# Tuning a nanobody against the CRISPR protein Cse2/CasB

The target was Cse2/CasB from Hyphomicrobiales, or possibly one domain of it, a subunit of the Cascade surveillance complex in type I-E CRISPR systems. The binding site was made largely of loops near the N terminus, the middle and the C terminus of the chain, with some help from helices.

Target sequence: MPSDEKEITPTLGEAIGRLASAMLRLAPGELARLRRMQADGPGELIFWKLAISCGLRTDDKGMELVRIMAILAPKGEPGSRTQFHNFEQSFGTKLAETQYSEKRLSRFLELQFEERAEALERMARWLRARGGTPVNCRDIACLLFSGDVKYARTLAESYYREFDKDPKKDAAA

Starting nanobody sequence: QVQLVESGGGLVQPGRSLRLSCAASGYTGTIYYMAWYRQAPGKQRELVASITINGITNYADSVKGRFTISRDNGKNTVYLQMNSLKPEDTAVYYCNVDGLDYWGQGTQVTVSS

Predicted starting complex, target first:
């Protein structure tokens, strides 16, 4: 009994892992509702069920994260979905691998903290469209939840470490 | 830029009380969760208690009824009132904000028999 008692707030990583697993089991209509969910409104019923069961914050930032993860999640029936989240596949690396341009990254890095949610949503759509999953959704959550410059620096560092492996890819942008 | 400073630990006899505090500074954004973790030598860090910005609390079973978490939202400070301390509560106690990977030095709590 005590070894299973992780019902209190998990670490962010634990919450992300639980959330990503639960989202693979959602009906396509439930995922679609999450992708359209307004973070400044009351939230979708399925958001509340997920956030509480996975230990995620239930404010506007939690709603923004769940919407972004729903954008990354594969469409289709639950039994056919592959996992879209992987702690070992950094966000910066996946952006570089999918040829997200330096101009777009620079524009993101110049944003105010409050402007990040919309930009992260667009970046998630970029990855989904270009086969950029699985991706570390915790990296995205950190950028969304905290304005600490270290998360922006980590994003830039992992992007350029991958981007510089193939300098000819930049010429296509 | 984010700093977490824990204080209030010490050496106490079983059955006594301690009050821990932790101030968070340099955080940009709303701190939704504040939490206490502890880590005994050779063990993994474990969650002890958490409190949301709205005052909703949760406790590990091993501390329910003995520990009380509270927060001062105006100071971004979280507290842990630890009553009826037992030797198994001996650990370094760390606070945490929003489950993010920020950790201070912690504060040592030693309950000696």
């Amino acid at each position: 009994m005590p070894s299973d008692e992780k019902e209190i707030t998990p670490t962010l990583g634990e919450a992300i892992g639980r959330l990503a697993s639960a989202m693979l089991r959602l009906a396509p209509g439930e995922l679609a509702r999450l992708r359209r969910m307004q973070a400044d409104g009351p939230g979708e019923l399925i958001f509340w069920k997920l956030a509480i069961s996975c230990g995620l914050r239930t404010d506007d930032k939690g709603m923004e994260l769940v919407r972004i993860m729903a954008i990354l999640a594969p469409k289709g029936e639950p039994g056919s979905r592959t996992q879209f989240h992987n702690f070992e596949q950094s966000f910066g690396t996946k952006l570089a691998e999918t040829q997200y341009s330096e101009k777009r990254l620079s524009r993101f890095l110049e944003l105010q903290f409050e402007e990040r949610a919309e930009a992260l949503e667009r970046m998630a759509r970029w990855l989904r469209a270009r086969g950029g999953t699985p991706v570390n959704c915790r990296d995205i959550a950190c950028l969304l939840f905290s304005g600490d410059v270290k998360y922006a620096r980590t994003l830039a560092e992992s992007y350029y470490r991958e981007f510089d492996k193939d300098p000819k890819k930049d010429a296509a942008a | 830029q984010v700093q977490l400073v824990e204080s209030g630990g010490g050496l106490v006899q079983p059955g006594r009380s301690l009050r821990l505090s932790c101030a968070a500074s340099g955080y940009t954004g709303t701190i939704y969760y504040m939490a206490w973790y502890r880590q005994a030598p050779g063990k993994q860090r474990e969650l002890v208690a958490s409190i949301t910005i709205n005052g909703i609390t949760n406790y590990a079973d091993s501390v329910k009824g003995r520990f009380t978490i509270s927060r001062d939202n105006g100071k971004n400070t979280v507290y842990l009132q630890m009553n009826s301390l037992k030797p198994e509560d001996t650990a370094v106690y760390y606070c945490n904000v929003d489950g993010l990977d920020y950790w201070g030095q912690g504060t040592q709590v030693t309950v000696s028999s």

Both chains are numbered sequentially, without an antibody numbering scheme. In the starting model, the nanobody's CDR1 reached target Arg57 to Asp59, Phe113 and Phe145 to Gly147. CDR3 met target Leu12, Arg57 and the stretch from Cys142 to Tyr151, while CDR2 and nearby framework residues lay along target Glu7 to Thr11.

All structures and all shifts in binding described here came from computation, and none was checked by experiment. In each trial a script made one swap in the baseline, meaning the best design up to that point.

## Trial 1: Y27W

Y27W, in CDR1, left predicted binding essentially unchanged. The nanobody's Tyr27 had donated a hydrogen bond to the backbone of target Phe145 and packed against Ser146. Tryptophan only grazed those two residues, and the neighbouring nanobody Thr28 lost its backbone hydrogen bond to target Gly147. The contacts do not explain why these losses cost so little, although another aromatic ring may have been an adequate stand-in. The baseline kept its tyrosine.

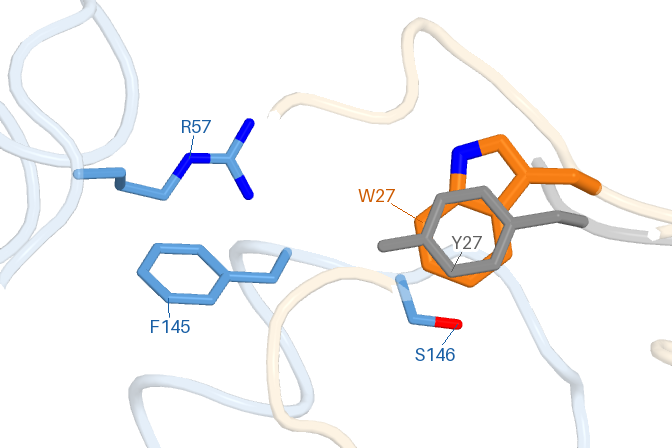
Y27W beside target Arg57, Phe145 and Ser146, with the old side chain in gray, the new one in orange and target residues in blue. Each close-up shows one of several predicted models, with close polar atoms joined by dashes; the description keeps to bonds found in a majority of the models.

## Trial 2: L100S

The CDR3 swap L100S brought a large predicted loss. Leu100 had rested against Cys142 on a target helix, whereas the serine variant could not be placed on the target with confidence, so its contacts are unknown. Serine is small and polar, and presumably could not reproduce the leucine's nonpolar fit. The swap was dropped.

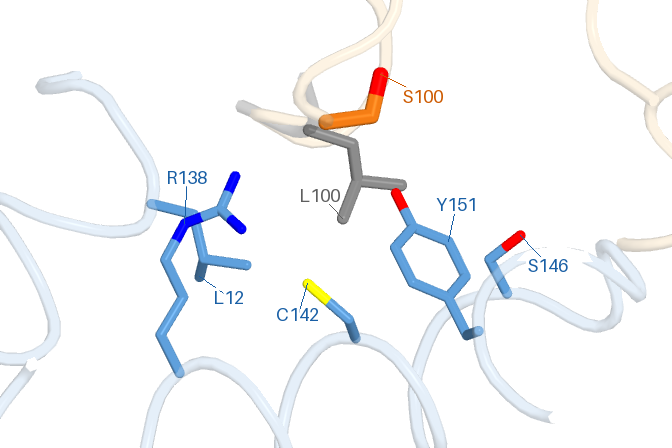
L100S overlaid on the baseline pose, with target Leu12, Arg138, Cys142, Ser146 and Tyr151.

## Trial 3: Y33D

Y33D, in CDR1, was predicted to diminish binding. The Tyr33 ring had packed against target Thr9 and Arg57, and with aspartate there was no reliable model of the complex. An acid near an arginine can look attractive, but the result suggests that the broad face of a ring was worth more here than a short, charged side chain. The starting design remained the baseline.

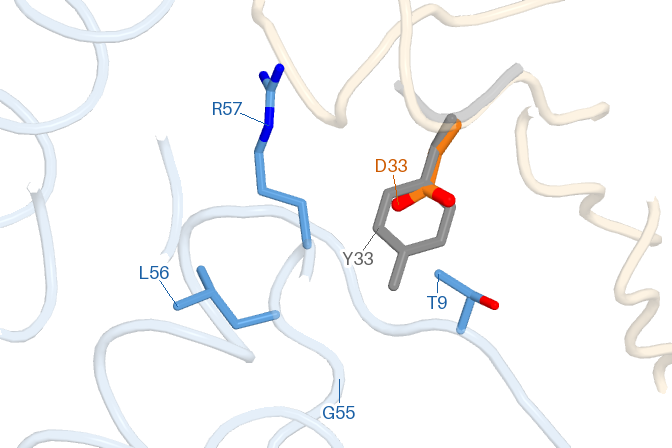
Y33D with target Thr9, Gly55, Leu56 and Arg57.

## Trial 4: Y102F

At the end of CDR3, Y102F gave a predicted gain. Tyr102 had packed against target Asp148, Lys150 and Tyr151 and formed hydrogen bonds to Ser146 and Asp148. Phenylalanine gave up both bonds but kept all the packing.

The surroundings shifted too. The backbones of nanobody Val2 and Gly99 gained hydrogen bonds to target Asp148 and Arg138, respectively, and nanobody Leu100 now reached target Tyr151, while nanobody Tyr27 eased off target Ser146. A hydroxyl must shed water to enter an interface, and this one may not have repaid that cost. Its removal may also have let the loop settle better. The variant became the baseline.

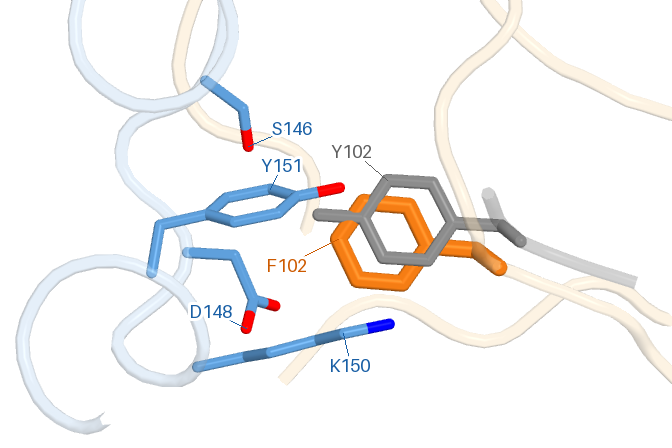
Y102F among target Ser146, Asp148, Lys150 and Tyr151.

## Trial 5: T52I

A predicted loss followed T52I in CDR2. Neither threonine nor isoleucine made a persistent contact with the target, so the interface offers no direct explanation. An effect on the shape of the loop is possible, but that is conjecture. Thr52 was retained.

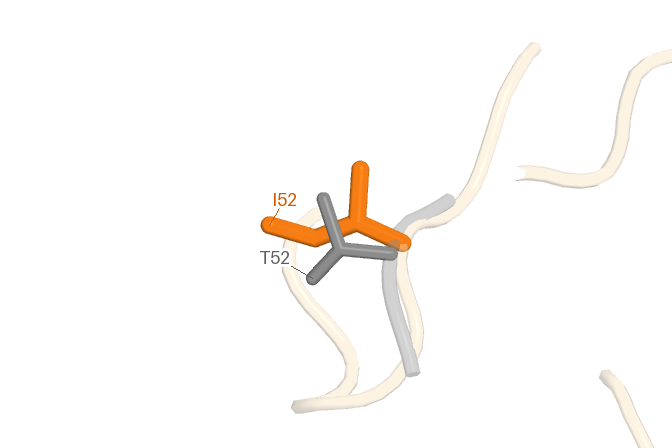
T52I, with no target residue near enough to be drawn.

## Trial 6: Y33F

Y33F was predicted to boost binding. In the current baseline, the nanobody's Tyr33 packed against target Thr9 and Arg57 and made a hydrogen bond to the backbone of Gly55. Phenylalanine lacked that bond and packed against Leu56 and Arg57. Elsewhere, nanobody Gly99 lost its hydrogen bond to target Arg138.

Taken with the aspartate result, this suggests that the ring was the useful part of residue 33. A wholly nonpolar ring would suit both the leucine and the long arginine side chain beside it. Phe33 joined Phe102 in the baseline.

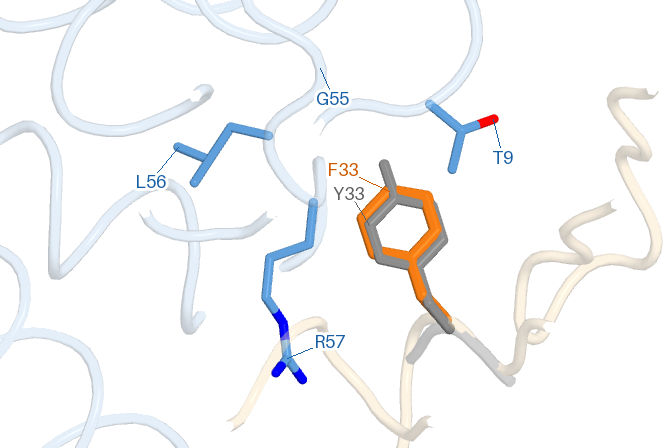
Y33F against target Thr9, Gly55, Leu56 and Arg57.

## Trial 7: Y32D

One position earlier in CDR1, Y32D produced a large predicted loss. Tyr32 had packed against target Arg57 and Asp59 and formed a hydrogen bond to Thr58, engaging three consecutive loop residues. The aspartate variant had no dependable binding pose. Its side chain was probably too short to cover that stretch as the tyrosine had, and the baseline stayed as it was.

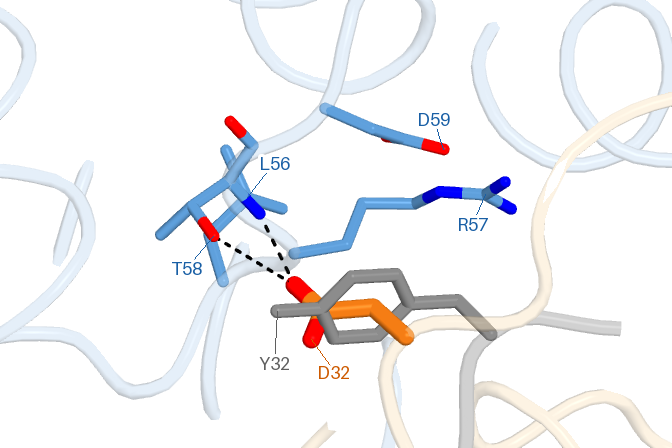
Y32D alongside target Leu56, Arg57, Thr58 and Asp59.

## Trial 8: N58D

The CDR2 swap N58D made no appreciable difference to predicted binding. The nanobody's Asn58 had packed against target Ile8 and hydrogen-bonded to its backbone. Aspartate lost the bond, kept the packing and added contact with target Glu7, which brought two negative charges together. These effects may have offset one another, or water may have screened the charges at this edge of the site. Asparagine stayed.

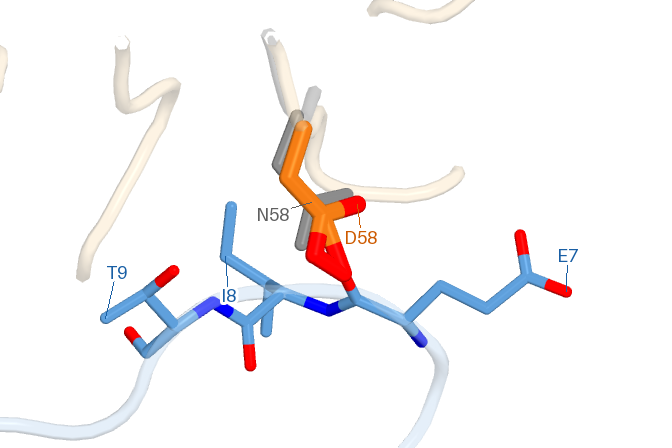
N58D near target Glu7, Ile8 and Thr9.

## Trial 9: L100E

L100E was predicted to diminish binding sharply. By now the nanobody's Leu100 packed against both Cys142 and Tyr151 of the target, and glutamate left the docking unresolved. A carboxylate is costly to remove from water, and those two side chains would offer little compensation. As with serine, the likely problem was the loss of a well-fitted nonpolar group. The swap was not kept.

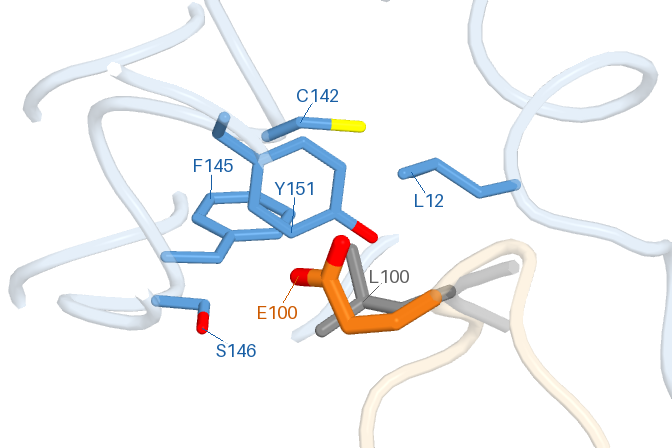
L100E superimposed on the baseline pose, with target Leu12, Cys142, Phe145, Ser146 and Tyr151.

## Trial 10: T28I

With T28I in CDR1 came a predicted gain. Threonine had packed against target Phe113 and Gly147, with a backbone-to-backbone hydrogen bond to the latter, and isoleucine made the same contacts. The partners alone therefore do not account for the change. Both residues branch at the beta carbon, so isoleucine plausibly preserved the backbone geometry while offering more hydrocarbon surface to the Phe113 ring. Ile28 was carried forward with the two phenylalanines.

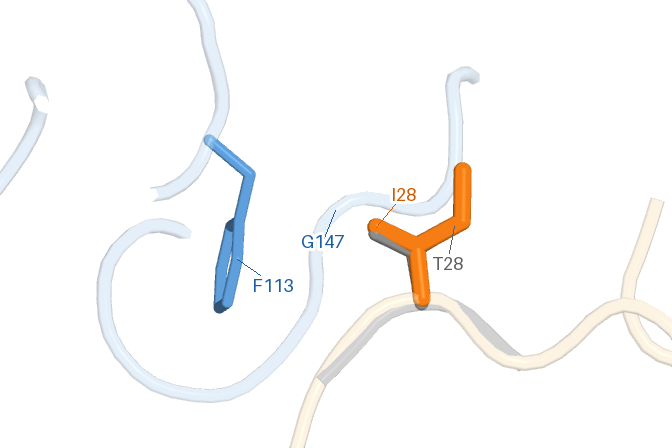
T28I beside target Phe113 and Gly147.

## Trial 11: L100K

L100K resulted in a large predicted loss. The leucine's packing against target Cys142 and Tyr151 gave way to a complex too uncertain to interpret. Lysine has a hydrocarbon stem, but it is unbranched, flexible and charged at the tip. Since glutamate had also fared badly, the sign of the charge seemed unlikely to be the issue. The baseline kept Leu100.

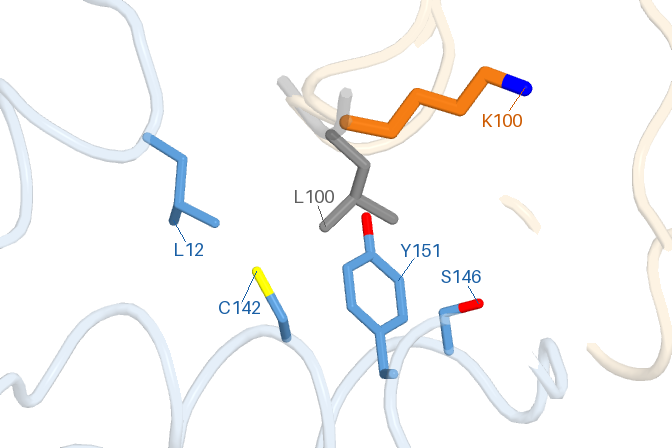
L100K laid over the baseline pose, with target Leu12, Cys142, Ser146 and Tyr151.

## Trial 12: Y32R

Predicted binding fell steeply with Y32R. The nanobody's tyrosine had lain against target Arg57 and Asp59 while bonding to Thr58, and no trustworthy pose emerged with arginine. Arginine might in principle have paired with Asp59, though it would also have been near Arg57. With both charges unfavourable here, the simplest inference is that this mixed-charge loop suited a neutral aromatic residue. The swap was set aside.

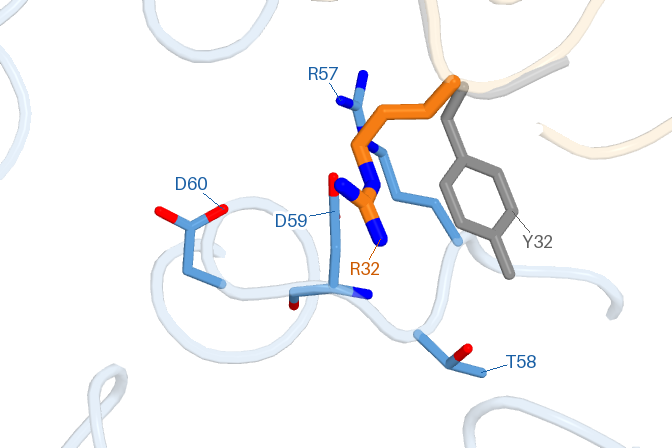
Y32R placed on the baseline pose, with target Arg57, Thr58, Asp59 and Asp60.

## Trial 13: G99Y

In CDR3, G99Y led to a large predicted loss. Gly99 had only brushed target Leu12, and the tyrosine variant did not settle into a credible complex. Sparse contact need not mean spare room: the ring may have been too bulky, or the loop may have needed backbone angles that glycine adopts most easily. Either could have disturbed the flanking Asp98 and Leu100 of the nanobody. Glycine was retained.

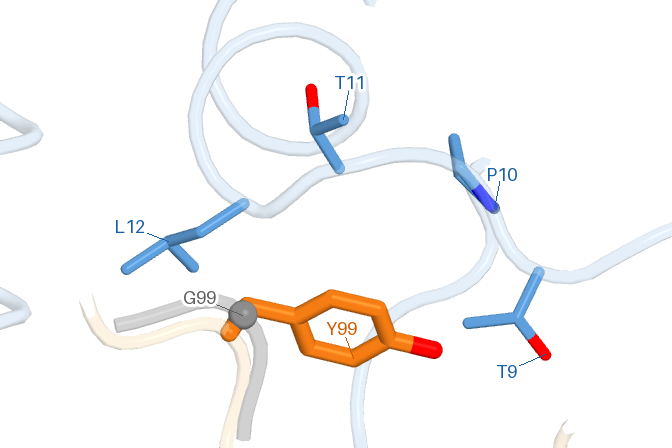
G99Y overlaid on the baseline pose, with target Thr9, Pro10, Thr11 and Leu12.

## Trial 14: Y27E

Y27E was predicted to diminish binding greatly. In the baseline, Tyr27 bonded to the backbone of target Phe145 and was again packed against Ser146. Glutamate instead lay against target Gly147 and made backbone-to-backbone hydrogen bonds with Gly147 and Asp148. At the same time, nanobody Ile28 lost its packing on target Phe113 and Gly147 and its hydrogen bond to Gly147.

The loop appeared to have slipped, with residue 27 taking over its neighbour's place. Tryptophan had been tolerated earlier, so an aromatic ring here may help hold residue 28 against Phe113. The baseline was unchanged.

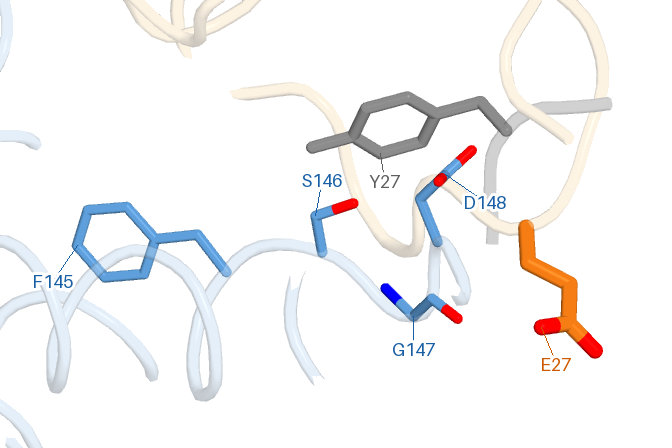
Y27E beside target Phe145, Ser146, Gly147 and Asp148.

## Trial 15: L100I

The swap L100I gave a large predicted loss. Leucine had packed against target Cys142 and Tyr151, but its isomer could not be positioned with any certainty. Isoleucine has the same size and similar hydrophobicity, yet branches one carbon closer to the backbone. Together with serine, glutamate and lysine, this points to a need for leucine's particular shape as well as its nonpolar character. Leu100 remained.

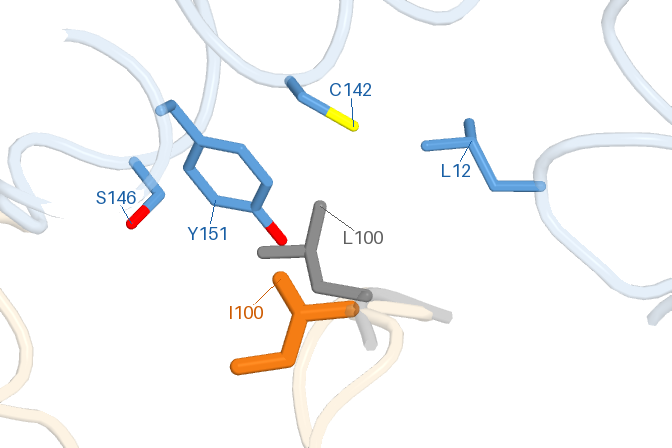
L100I superimposed on the baseline pose, with target Leu12, Cys142, Ser146 and Tyr151.

## What the target wants from a binder

The best design was the baseline from trial 10, carrying T28I, Y33F and Y102F. It showed a large predicted gain over the start, and its interface was modelled with confidence.

Final nanobody sequence: QVQLVESGGGLVQPGRSLRLSCAASGYIGTIYFMAWYRQAPGKQRELVASITINGITNYADSVKGRFTISRDNGKNTVYLQMNSLKPEDTAVYYCNVDGLDFWGQGTQVTVSS

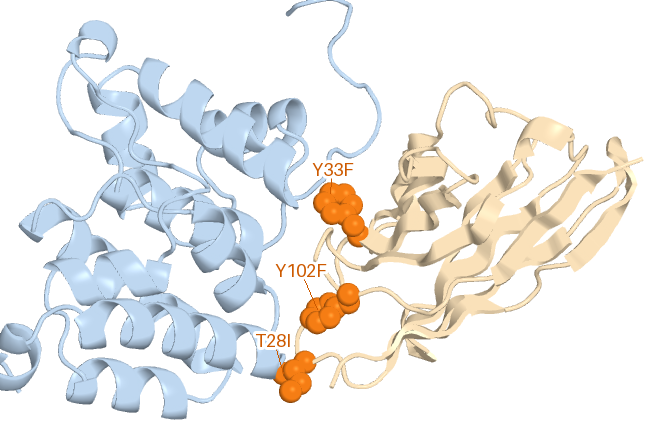
The whole final complex, with the target in pale blue, the nanobody in pale orange and the side chains that differ from the start as orange spheres.

The predictions favoured an interface carried by CDR1 and CDR3. In CDR1, they preferred an aromatic residue at 27 near target Phe145 and Ser146, isoleucine at 28 against Phe113, tyrosine at 32 along Arg57 to Asp59, and phenylalanine at 33, which in the final model touched Thr9, Leu56 and Arg57. In CDR3, they favoured glycine at 99, leucine at 100 against target Cys142 and Tyr151, and phenylalanine at 102 against Asp148, Lys150 and Tyr151. The nanobody's Asp98 formed a salt bridge with target Arg57, but its importance was not tested.

The predictions argued against charged replacements at nanobody positions 27, 32, 33 and 100, bulk at 99, and isoleucine at either 52 or 100, while position 58 tolerated an acid. Overall, they favoured keeping the shapes that already fitted and making them less polar at 28, 33 and 102, even where that cost a hydrogen bond.